Q: How can an antibody grip a site that mixes exposed hydrophobic side chains, charged groups and a stretch of backbone open to hydrogen bonding? That is the problem posed by this patch of TsaE, a tRNA threonylcarbamoyladenosine biosynthesis protein from Candidatus Kaiserbacteria.

The target sequence is: MKVTEIKINSLEELDAYGIDLLTQLQIKDRDKAVVLALSGDLGAGKTTLVQTIARDLGVIEVVTSPTFVIMKQYETSDKYFSKLIHIDAYRIEDVTEMKPLGFENLLKQANTLICIEWAERIKPLLPKDTLTLELANNNNGTHTIKSHG

The starting antibody Fv is: VH: EVQLQESGPSLVKPSQTLSLTCSVTGDSITSGWWSWIRKFPGNKLEYMGYIDDEGNTYYHPSLKSRISITRDTSKNQYYLQLNSVTTEDTATYYCARMPLDYWGQGTSVTVSS VL: DIVLTQSPATLSVTPGDSVSLSCRASQSLFRALHWYQQKSHESPRLLIKYANELESGIPSRFSGSGSGTDFTLSINSVETEDFGMYFCQQSFMEPLTFGGGTKLEIK

The predicted pose of the binder on its target:
Amino acid sequence: MKVTEIKINSLEELDAYGIDLLTQLQIKDRDKAVVLALSGDLGAGKTTLVQTIARDLGVIEVVTSPTFVIMKQYETSDKYFSKLIHIDAYRIEDVTEMKPLGFENLLKQANTLICIEWAERIKPLLPKDTLTLELANNNNGTHTIKSHG
Amino acid sequence: EVQLQESGPSLVKPSQTLSLTCSVTGDSITSGWWSWIRKFPGNKLEYMGYIDDEGNTYYHPSLKSRISITRDTSKNQYYLQLNSVTTEDTATYYCARMPLDYWGQGTSVTVSS
Amino acid sequence: DIVLTQSPATLSVTPGDSVSLSCRASQSLFRALHWYQQKSHESPRLLIKYANELESGIPSRFSGSGSGTDFTLSINSVETEDFGMYFCQQSFMEPLTFGGGTKLEIK
Repeated sequence: MKVTEIKINSLEELDAYGIDLLTQLQIKDRDKAVVLALSGDLGAGKTTLVQTIARDLGVIEVVTSPTFVIMKQYETSDKYFSKLIHIDAYRIEDVTEMKPLGFENLLKQANTLICIEWAERIKPLLPKDTLTLELANNNNGTHTIKSHG
Repeated sequence: EVQLQESGPSLVKPSQTLSLTCSVTGDSITSGWWSWIRKFPGNKLEYMGYIDDEGNTYYHPSLKSRISITRDTSKNQYYLQLNSVTTEDTATYYCARMPLDYWGQGTSVTVSS
Repeated sequence: DIVLTQSPATLSVTPGDSVSLSCRASQSLFRALHWYQQKSHESPRLLIKYANELESGIPSRFSGSGSGTDFTLSINSVETEDFGMYFCQQSFMEPLTFGGGTKLEIK
């Protein structure tokens, strides 16, 4: 993965980006969880991107912000990722707080995509091969996504 | 000051639909997430679901074939509908704001022939 | 579903005693465990959020501790107004679940 930056000008472009992103994630080693790390301020589009990915995976439920829970799990109809885990790390202030969560065991789950909002809060715990996206709202109806492979 | 108040029937016959209203004052329902919780005889609490600030819903898996949570933003009210009730749905029903810091007073509902 | 097991089911004490109530989770919750008090004919009242954060307006004799799977609510010098039911509740993942409760009663 290389560093790239793109501008998203519409929901159609976000949808196309999500399909391409999911394809990149689906070719990774699935004997363990694949991690997508999302950073950016409130309103940067993190939850919207997760909603796009969930739709493409065939999640039936409406994906909502994990604001009041730490983790949400969804069954999928995707042949590569049978489970989507959506985590909000906003309330994590010290990465040692992740030990009680059993995060290492989550990372071992096969055929699982883990999307983490506010992932910068737990950056030292992320797998080395984590795809990291930095999202920004341009405040004109467009968004910028920086990819760090 | 946020206040929630439940209203609705205290007695419902089996197989009917239970309909409850939560009236919210002191906050707009478009600014928060709003939930229903019930307490069975014997002090067992069950989280039933919520409606979020955009109108999206979450339902407990055991209820999702029978439950509906809706809102009317012009009345600042949100609603619970529970279809096909049985005596096992007899409980005190609460509305509450997420993260469950403000609760209504509760309304007792008996399901009986 | 995450099961929360509270113990003891009933705790009989004299005002002035200090007590601890236990909540054990079937899996790790991080600190996403909250404590509620419910007195007779009242709605639940939030006491402690995120294991150890005292809610505004709650007396300082209440405190919470723990993380992971084992959590404790402590009441230092129980007052007569403290008798009632105590519930733990988890917000780690959906569905949100409650413990079965501990009844704190006068001896």

A: All structures and outcomes here come from computer predictions, and none is a laboratory measurement. Numbering runs sequentially along each chain.

At the start, the heavy chain gathers around target Phe68, while the third light-chain binding loop, CDR-L3, pairs with the backbone of target Ile70 and Met71. Salt bridges reach target Lys72 and Glu97. Each candidate is compared with the parent sequence, meaning the best design so far.

Q: What happens with leucine in place of light Met93?

A: The modelled interaction gets weaker. This CDR-L3 methionine lies against target Met71 and Gln73. Leucine is also hydrophobic, though branched and less flexible, but the candidate has no reliable predicted placement, so contacts cannot explain the loss.

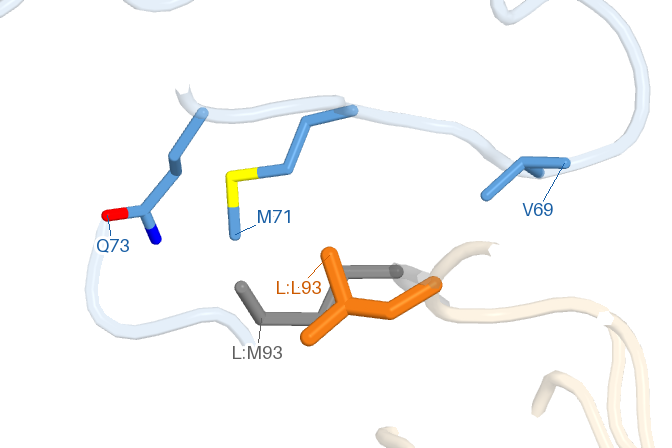
Leucine in place of light Met93, with the old side chain gray, the new one orange, and target Val69, Met71 and Gln73 blue. The close-ups each come from a single predicted structure, whose polar contacts are dashed; a bond that most other predictions lack is treated as absent in the text.

Q: What about tryptophan in place of heavy Tyr50, together with proline in place of light Leu29?

A: The pair is predicted to impair binding. Heavy Tyr50, in CDR-H2, hydrogen bonds to target Thr64 and Lys72, while light Leu29, in CDR-L1, only grazes target Leu101. Tryptophan lacks the hydroxyl and proline restricts the backbone, so either could be responsible. The new contacts are uncertain.

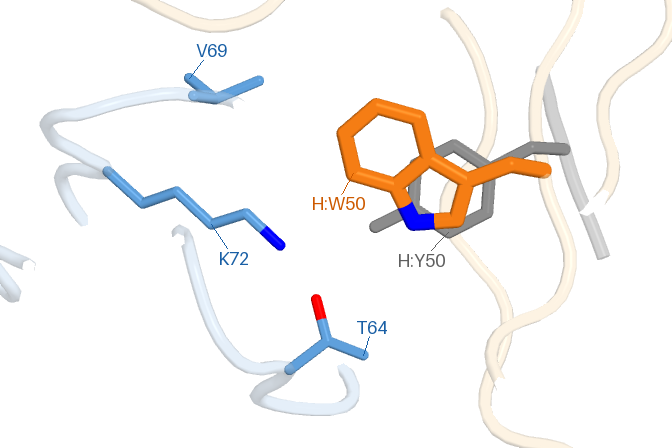
Tryptophan in place of heavy Tyr50, with target Thr64, Val69 and Lys72.

Q: And threonine in place of heavy Tyr50, on its own?

A: That weakens the modelled interaction too, and leaves no dependable structure. Threonine keeps a hydroxyl, but on a much shorter side chain, which probably cannot reach target Thr64 and Lys72 as tyrosine does.

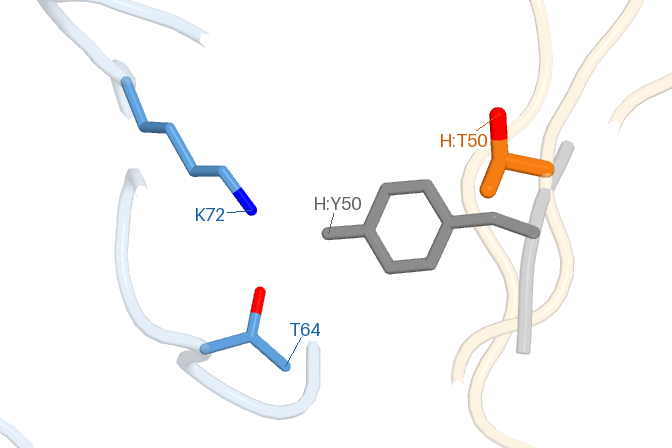
Threonine in place of heavy Tyr50, with target Thr64 and Lys72.

Q: How does serine in place of heavy Pro99 fare?

A: It is predicted to impair binding. The proline, in CDR-H3, rests against target Phe68. Serine's position is unresolved, but a small polar residue plausibly offers that ring less nonpolar surface and loosens the loop.

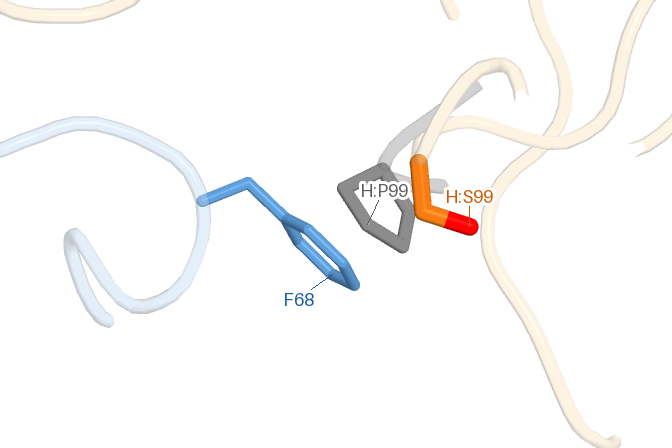
Serine in place of heavy Pro99, beside target Phe68.

Q: What does lysine in place of light Arg31 do?

A: The modelled interaction gets stronger, and this candidate becomes the parent sequence. At this CDR-L1 position, both residues form a salt bridge with target Glu97. Lysine's more compact charged group may fit better, though the shared salt bridge does not itself explain the gain.

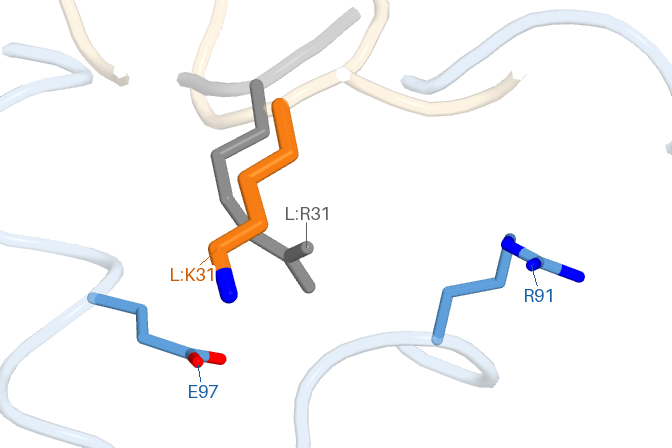
Lysine in place of light Arg31, with target Arg91 and Glu97.

Q: What follows from valine in place of light Leu29?

A: Predicted binding is far weaker, and the complex cannot be modelled with confidence. Leucine's marginal contact with target Leu101 hardly accounts for so large a loss. It may instead support the shape of CDR-L1 in a way that the shorter, beta-branched valine cannot.

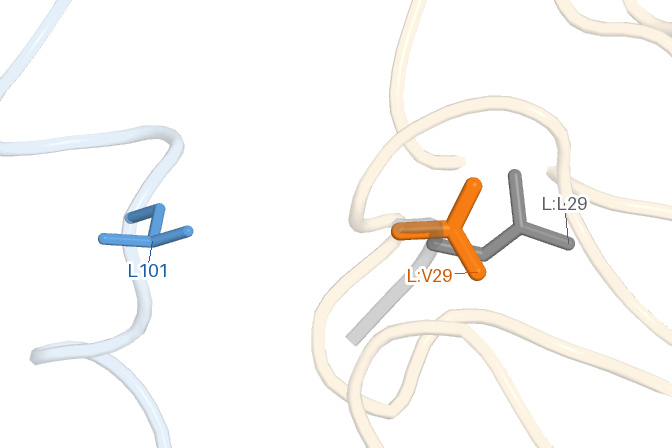
Valine in place of light Leu29, near target Leu101.

Q: How about isoleucine in place of light Leu96?

A: The modelled interaction stays about the same, so the parent sequence keeps leucine. In CDR-L3, leucine just brushes target Val69, whereas isoleucine sits against it, and light Glu94 now meets that valine too. Added contact does not always bring a predicted benefit.

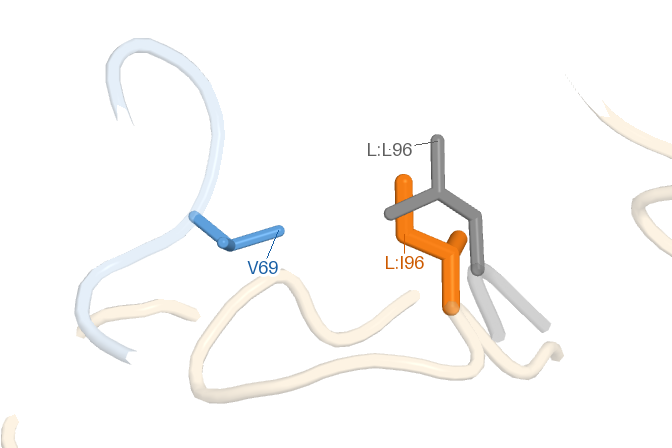
Isoleucine in place of light Leu96, beside target Val69.

Q: What comes of arginine in place of light Phe30?

A: It is predicted to impair binding severely. The CDR-L1 phenylalanine nestles among target Ile70, Ile92, Glu97 and Leu101. Arginine has no trustworthy placement, but despite the nearby glutamate this patch is mostly hydrophobic, and it probably suits a ring better than a charge.

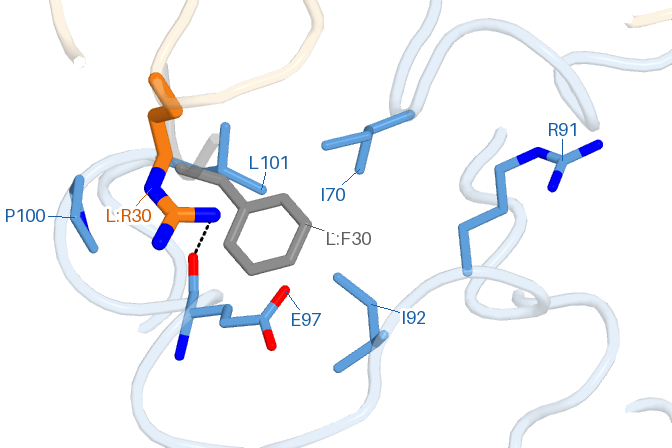
Arginine in place of light Phe30, with target Ile70, Ile92, Glu97 and Leu101.

Q: Suppose the candidate has tyrosine in place of light Phe30 and isoleucine in place of light Leu96?

A: Together they are predicted to improve binding, and both enter the parent sequence. Tyrosine keeps the contacts with target Ile70, Ile92 and Glu97, gives up Leu101, and adds a hydrogen bond to the backbone of target Glu93. Light Ile96 and Glu94 again meet target Val69. Since isoleucine alone makes little difference, tyrosine's hydroxyl is the likelier source of the gain, although the changes may cooperate.

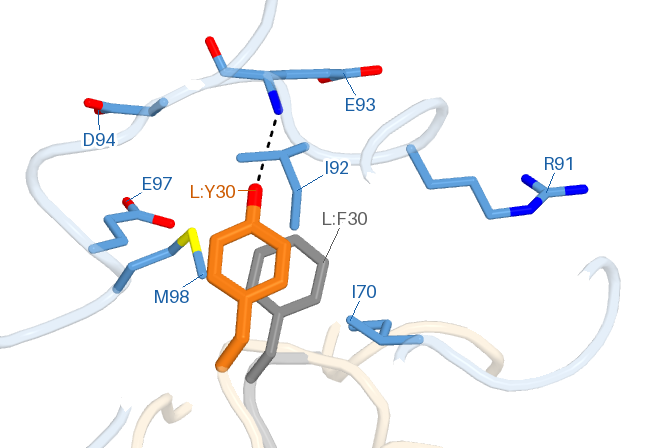
Tyrosine in place of light Phe30, with target Ile70, Ile92, Glu93, Glu97 and Met98.

Q: What does leucine in place of light Met93 do in this parent sequence?

A: This time the modelled interaction gets stronger, and the change is kept. Methionine here touches only target Met71, while leucine reaches Gln73 as well. Elsewhere, light Tyr30 loses contact with target Ile70, and light Glu94 with target Val69. The same change is unfavorable in the starting design, so its value appears to depend on the surrounding light-chain residues.

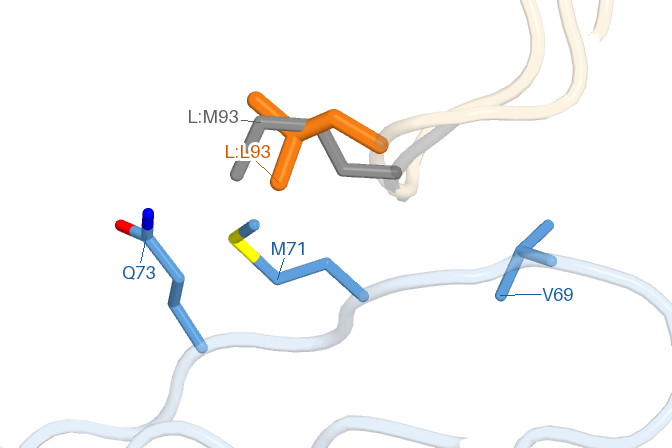
Leucine in place of light Met93, with target Val69, Met71 and Gln73.

Q: And alanine in place of light Glu94?

A: Predicted binding weakens. Alanine preserves this CDR-L3 position's backbone hydrogen bond with target Met71 and still touches target Lys72, but the salt bridge to that lysine disappears. This suggests that the charge pairing itself contributes.

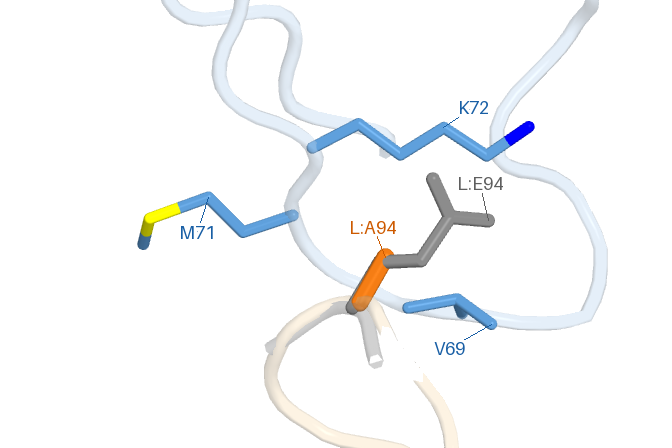
Alanine in place of light Glu94, with target Val69, Met71 and Lys72.

Q: What about asparagine in place of light Tyr30, with glutamine in place of light Ile96?

A: The modelled interaction gets much weaker, with no credible bound arrangement. In the parent sequence, the tyrosine lies against target Ile92, Glu97 and Met98 and bonds to the Glu93 backbone, while the isoleucine covers target Val69. Polar amides probably replace those nonpolar surfaces poorly, but the two effects cannot be separated.

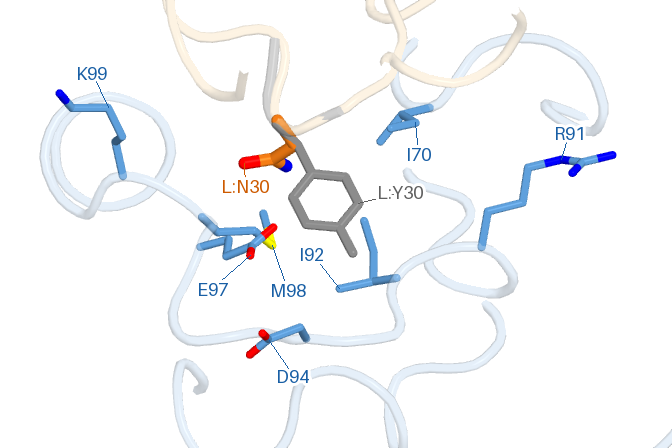
Asparagine in place of light Tyr30, laid onto the parent sequence's pose, with target Ile70, Ile92, Glu97 and Met98.

Q: How does leucine in place of heavy Trp33 turn out?

A: It is predicted to impair binding. Tryptophan, in CDR-H1, spans target Ser65 and Phe68, whereas leucine reaches only Phe68. The breadth of the indole ring seems to matter as well as its hydrophobicity.

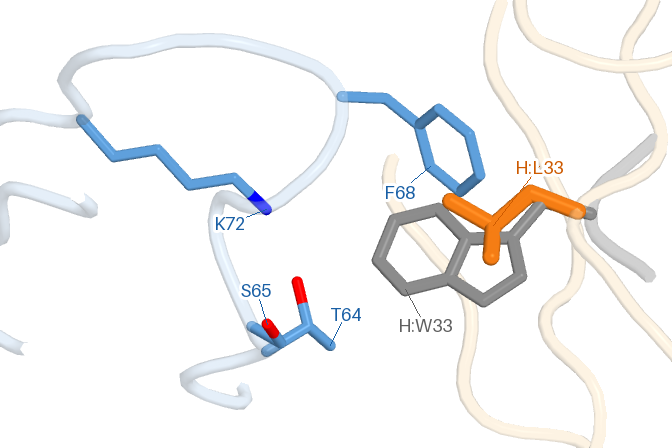
Leucine in place of heavy Trp33, with target Thr64, Ser65, Phe68 and Lys72.

Q: What is the effect of histidine in place of light Phe92?

A: A large loss of binding is predicted. This CDR-L3 phenylalanine lies against target Ile70 and Met71, and its backbone hydrogen bonds to theirs. The candidate's geometry is uncertain. Histidine could in principle make the same backbone bonds, so its smaller, more polar ring is the likely problem.

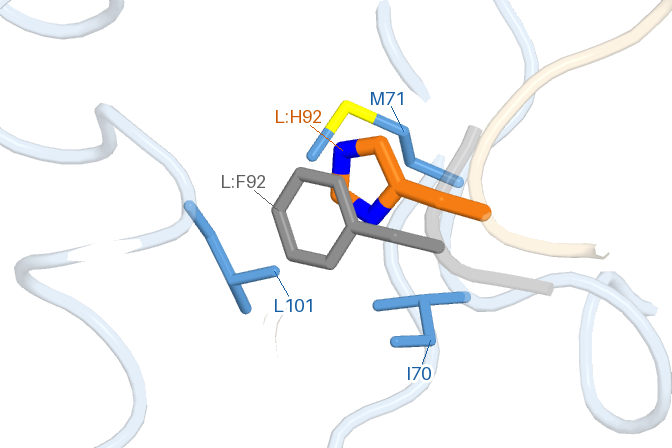
Histidine in place of light Phe92, with target Ile70, Met71 and Leu101.

Q: And leucine in place of light Phe92, combined with aspartate in place of light Glu94?

A: The modelled interaction is far weaker, and no clear binding mode emerges. Leucine stays hydrophobic but has no flat ring to offer target Ile70 and Met71. Aspartate keeps the charge but may fall short of target Lys72. Either change, or both, could cause the loss.

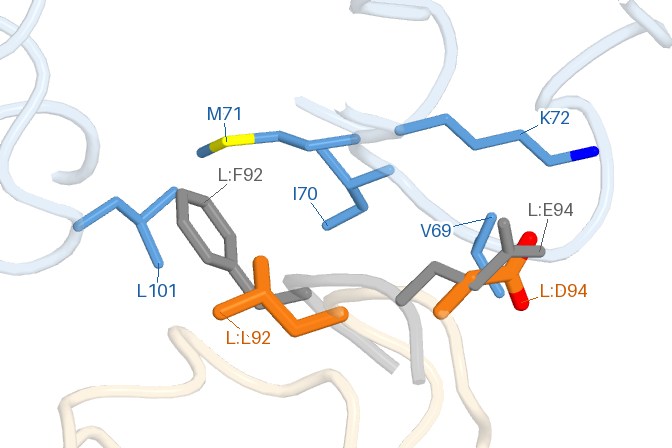
Leucine in place of light Phe92 and aspartate in place of light Glu94, with target Ile70, Met71 and Lys72.

Q: What happens with tyrosine in place of heavy Met98?

A: That change is predicted to impair binding greatly. The CDR-H3 methionine fits against target Phe68. Ring stacking might seem attractive here, but the candidate yields no convincing complex, perhaps because a bulky, rigid tyrosine cannot fit where a flexible chain does.

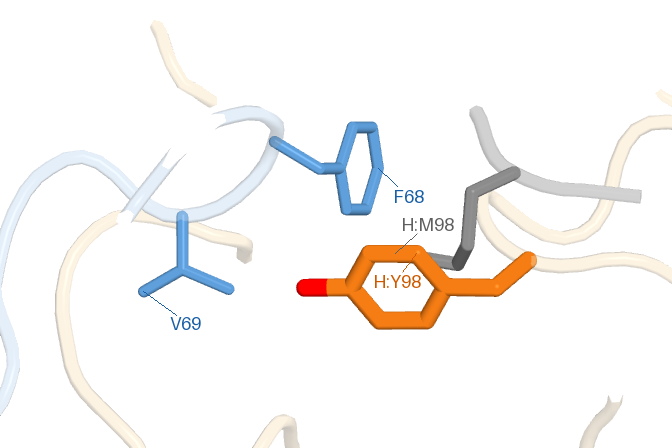
Tyrosine in place of heavy Met98, with target Phe68 and Val69.

Q: How about leucine in place of heavy Tyr50, along with valine in place of heavy Pro99?

A: The modelled interaction weakens sharply, and the new contacts are undetermined. Leucine's side chain cannot make tyrosine's hydrogen bonds to target Thr64 and Lys72, and valine lacks the proline ring that meets target Phe68. Both positions are sensitive to other single changes, so both may contribute.

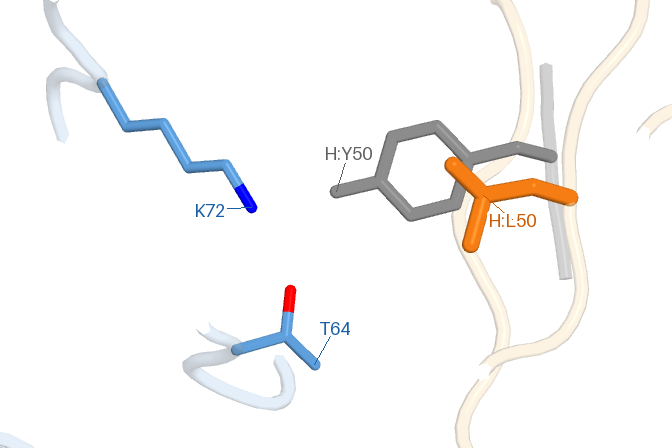
Leucine in place of heavy Tyr50, with target Thr64 and Lys72.

Q: Which design comes out best overall?

A: It is the one whose light chain has tyrosine in place of Phe30, lysine in place of Arg31, leucine in place of Met93 and isoleucine in place of Leu96. Its predicted binding is far stronger than that of the starting design, although confidence in the interface is only moderate. The heavy sequence is unchanged, but its framework Lys64 now forms a salt bridge with target Glu61.

Its sequence is: VH: EVQLQESGPSLVKPSQTLSLTCSVTGDSITSGWWSWIRKFPGNKLEYMGYIDDEGNTYYHPSLKSRISITRDTSKNQYYLQLNSVTTEDTATYYCARMPLDYWGQGTSVTVSS VL: DIVLTQSPATLSVTPGDSVSLSCRASQSLYKALHWYQQKSHESPRLLIKYANELESGIPSRFSGSGSGTDFTLSINSVETEDFGMYFCQQSFLEPITFGGGTKLEIK

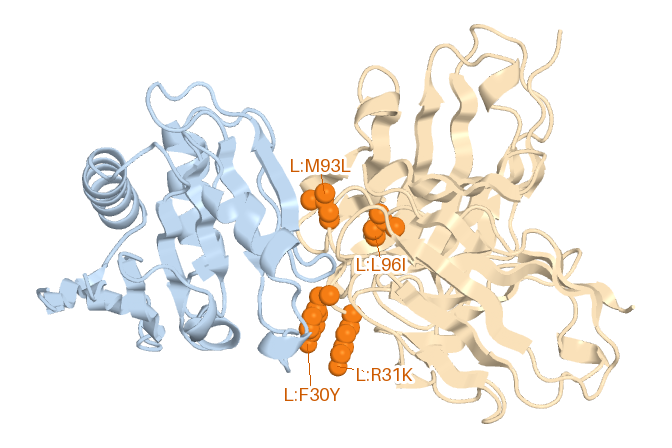
The whole final complex, with the target pale blue, the binder pale orange and the side chains that differ from the start as orange spheres.

Q: So what does this target want from a binder?

A: The predictions favor closely fitted nonpolar surfaces supported by well-placed polar groups. On the heavy chain, that means broad Trp33, flexible Met98 and compact Pro99 around target Phe68, with Tyr50 extending a hydroxyl to target Thr64 and Lys72.

On the light chain, they favor CDR-L3 backbone pairing with target Ile70 and Met71, phenylalanine at 92 beside those residues, and glutamate at 94 opposite target Lys72. CDR-L1 does best with an aromatic ring at 30, probably tyrosine for its bond to the target Glu93 backbone, and lysine at 31 facing target Glu97. Light Leu93 helps only in the later background, and light Ile96 is neutral alone.

The predictions argue against trading aromatic rings for smaller or charged side chains, removing the charge at light 94, putting a bulky ring at heavy 98, or shortening light Leu29, however little it touches the target.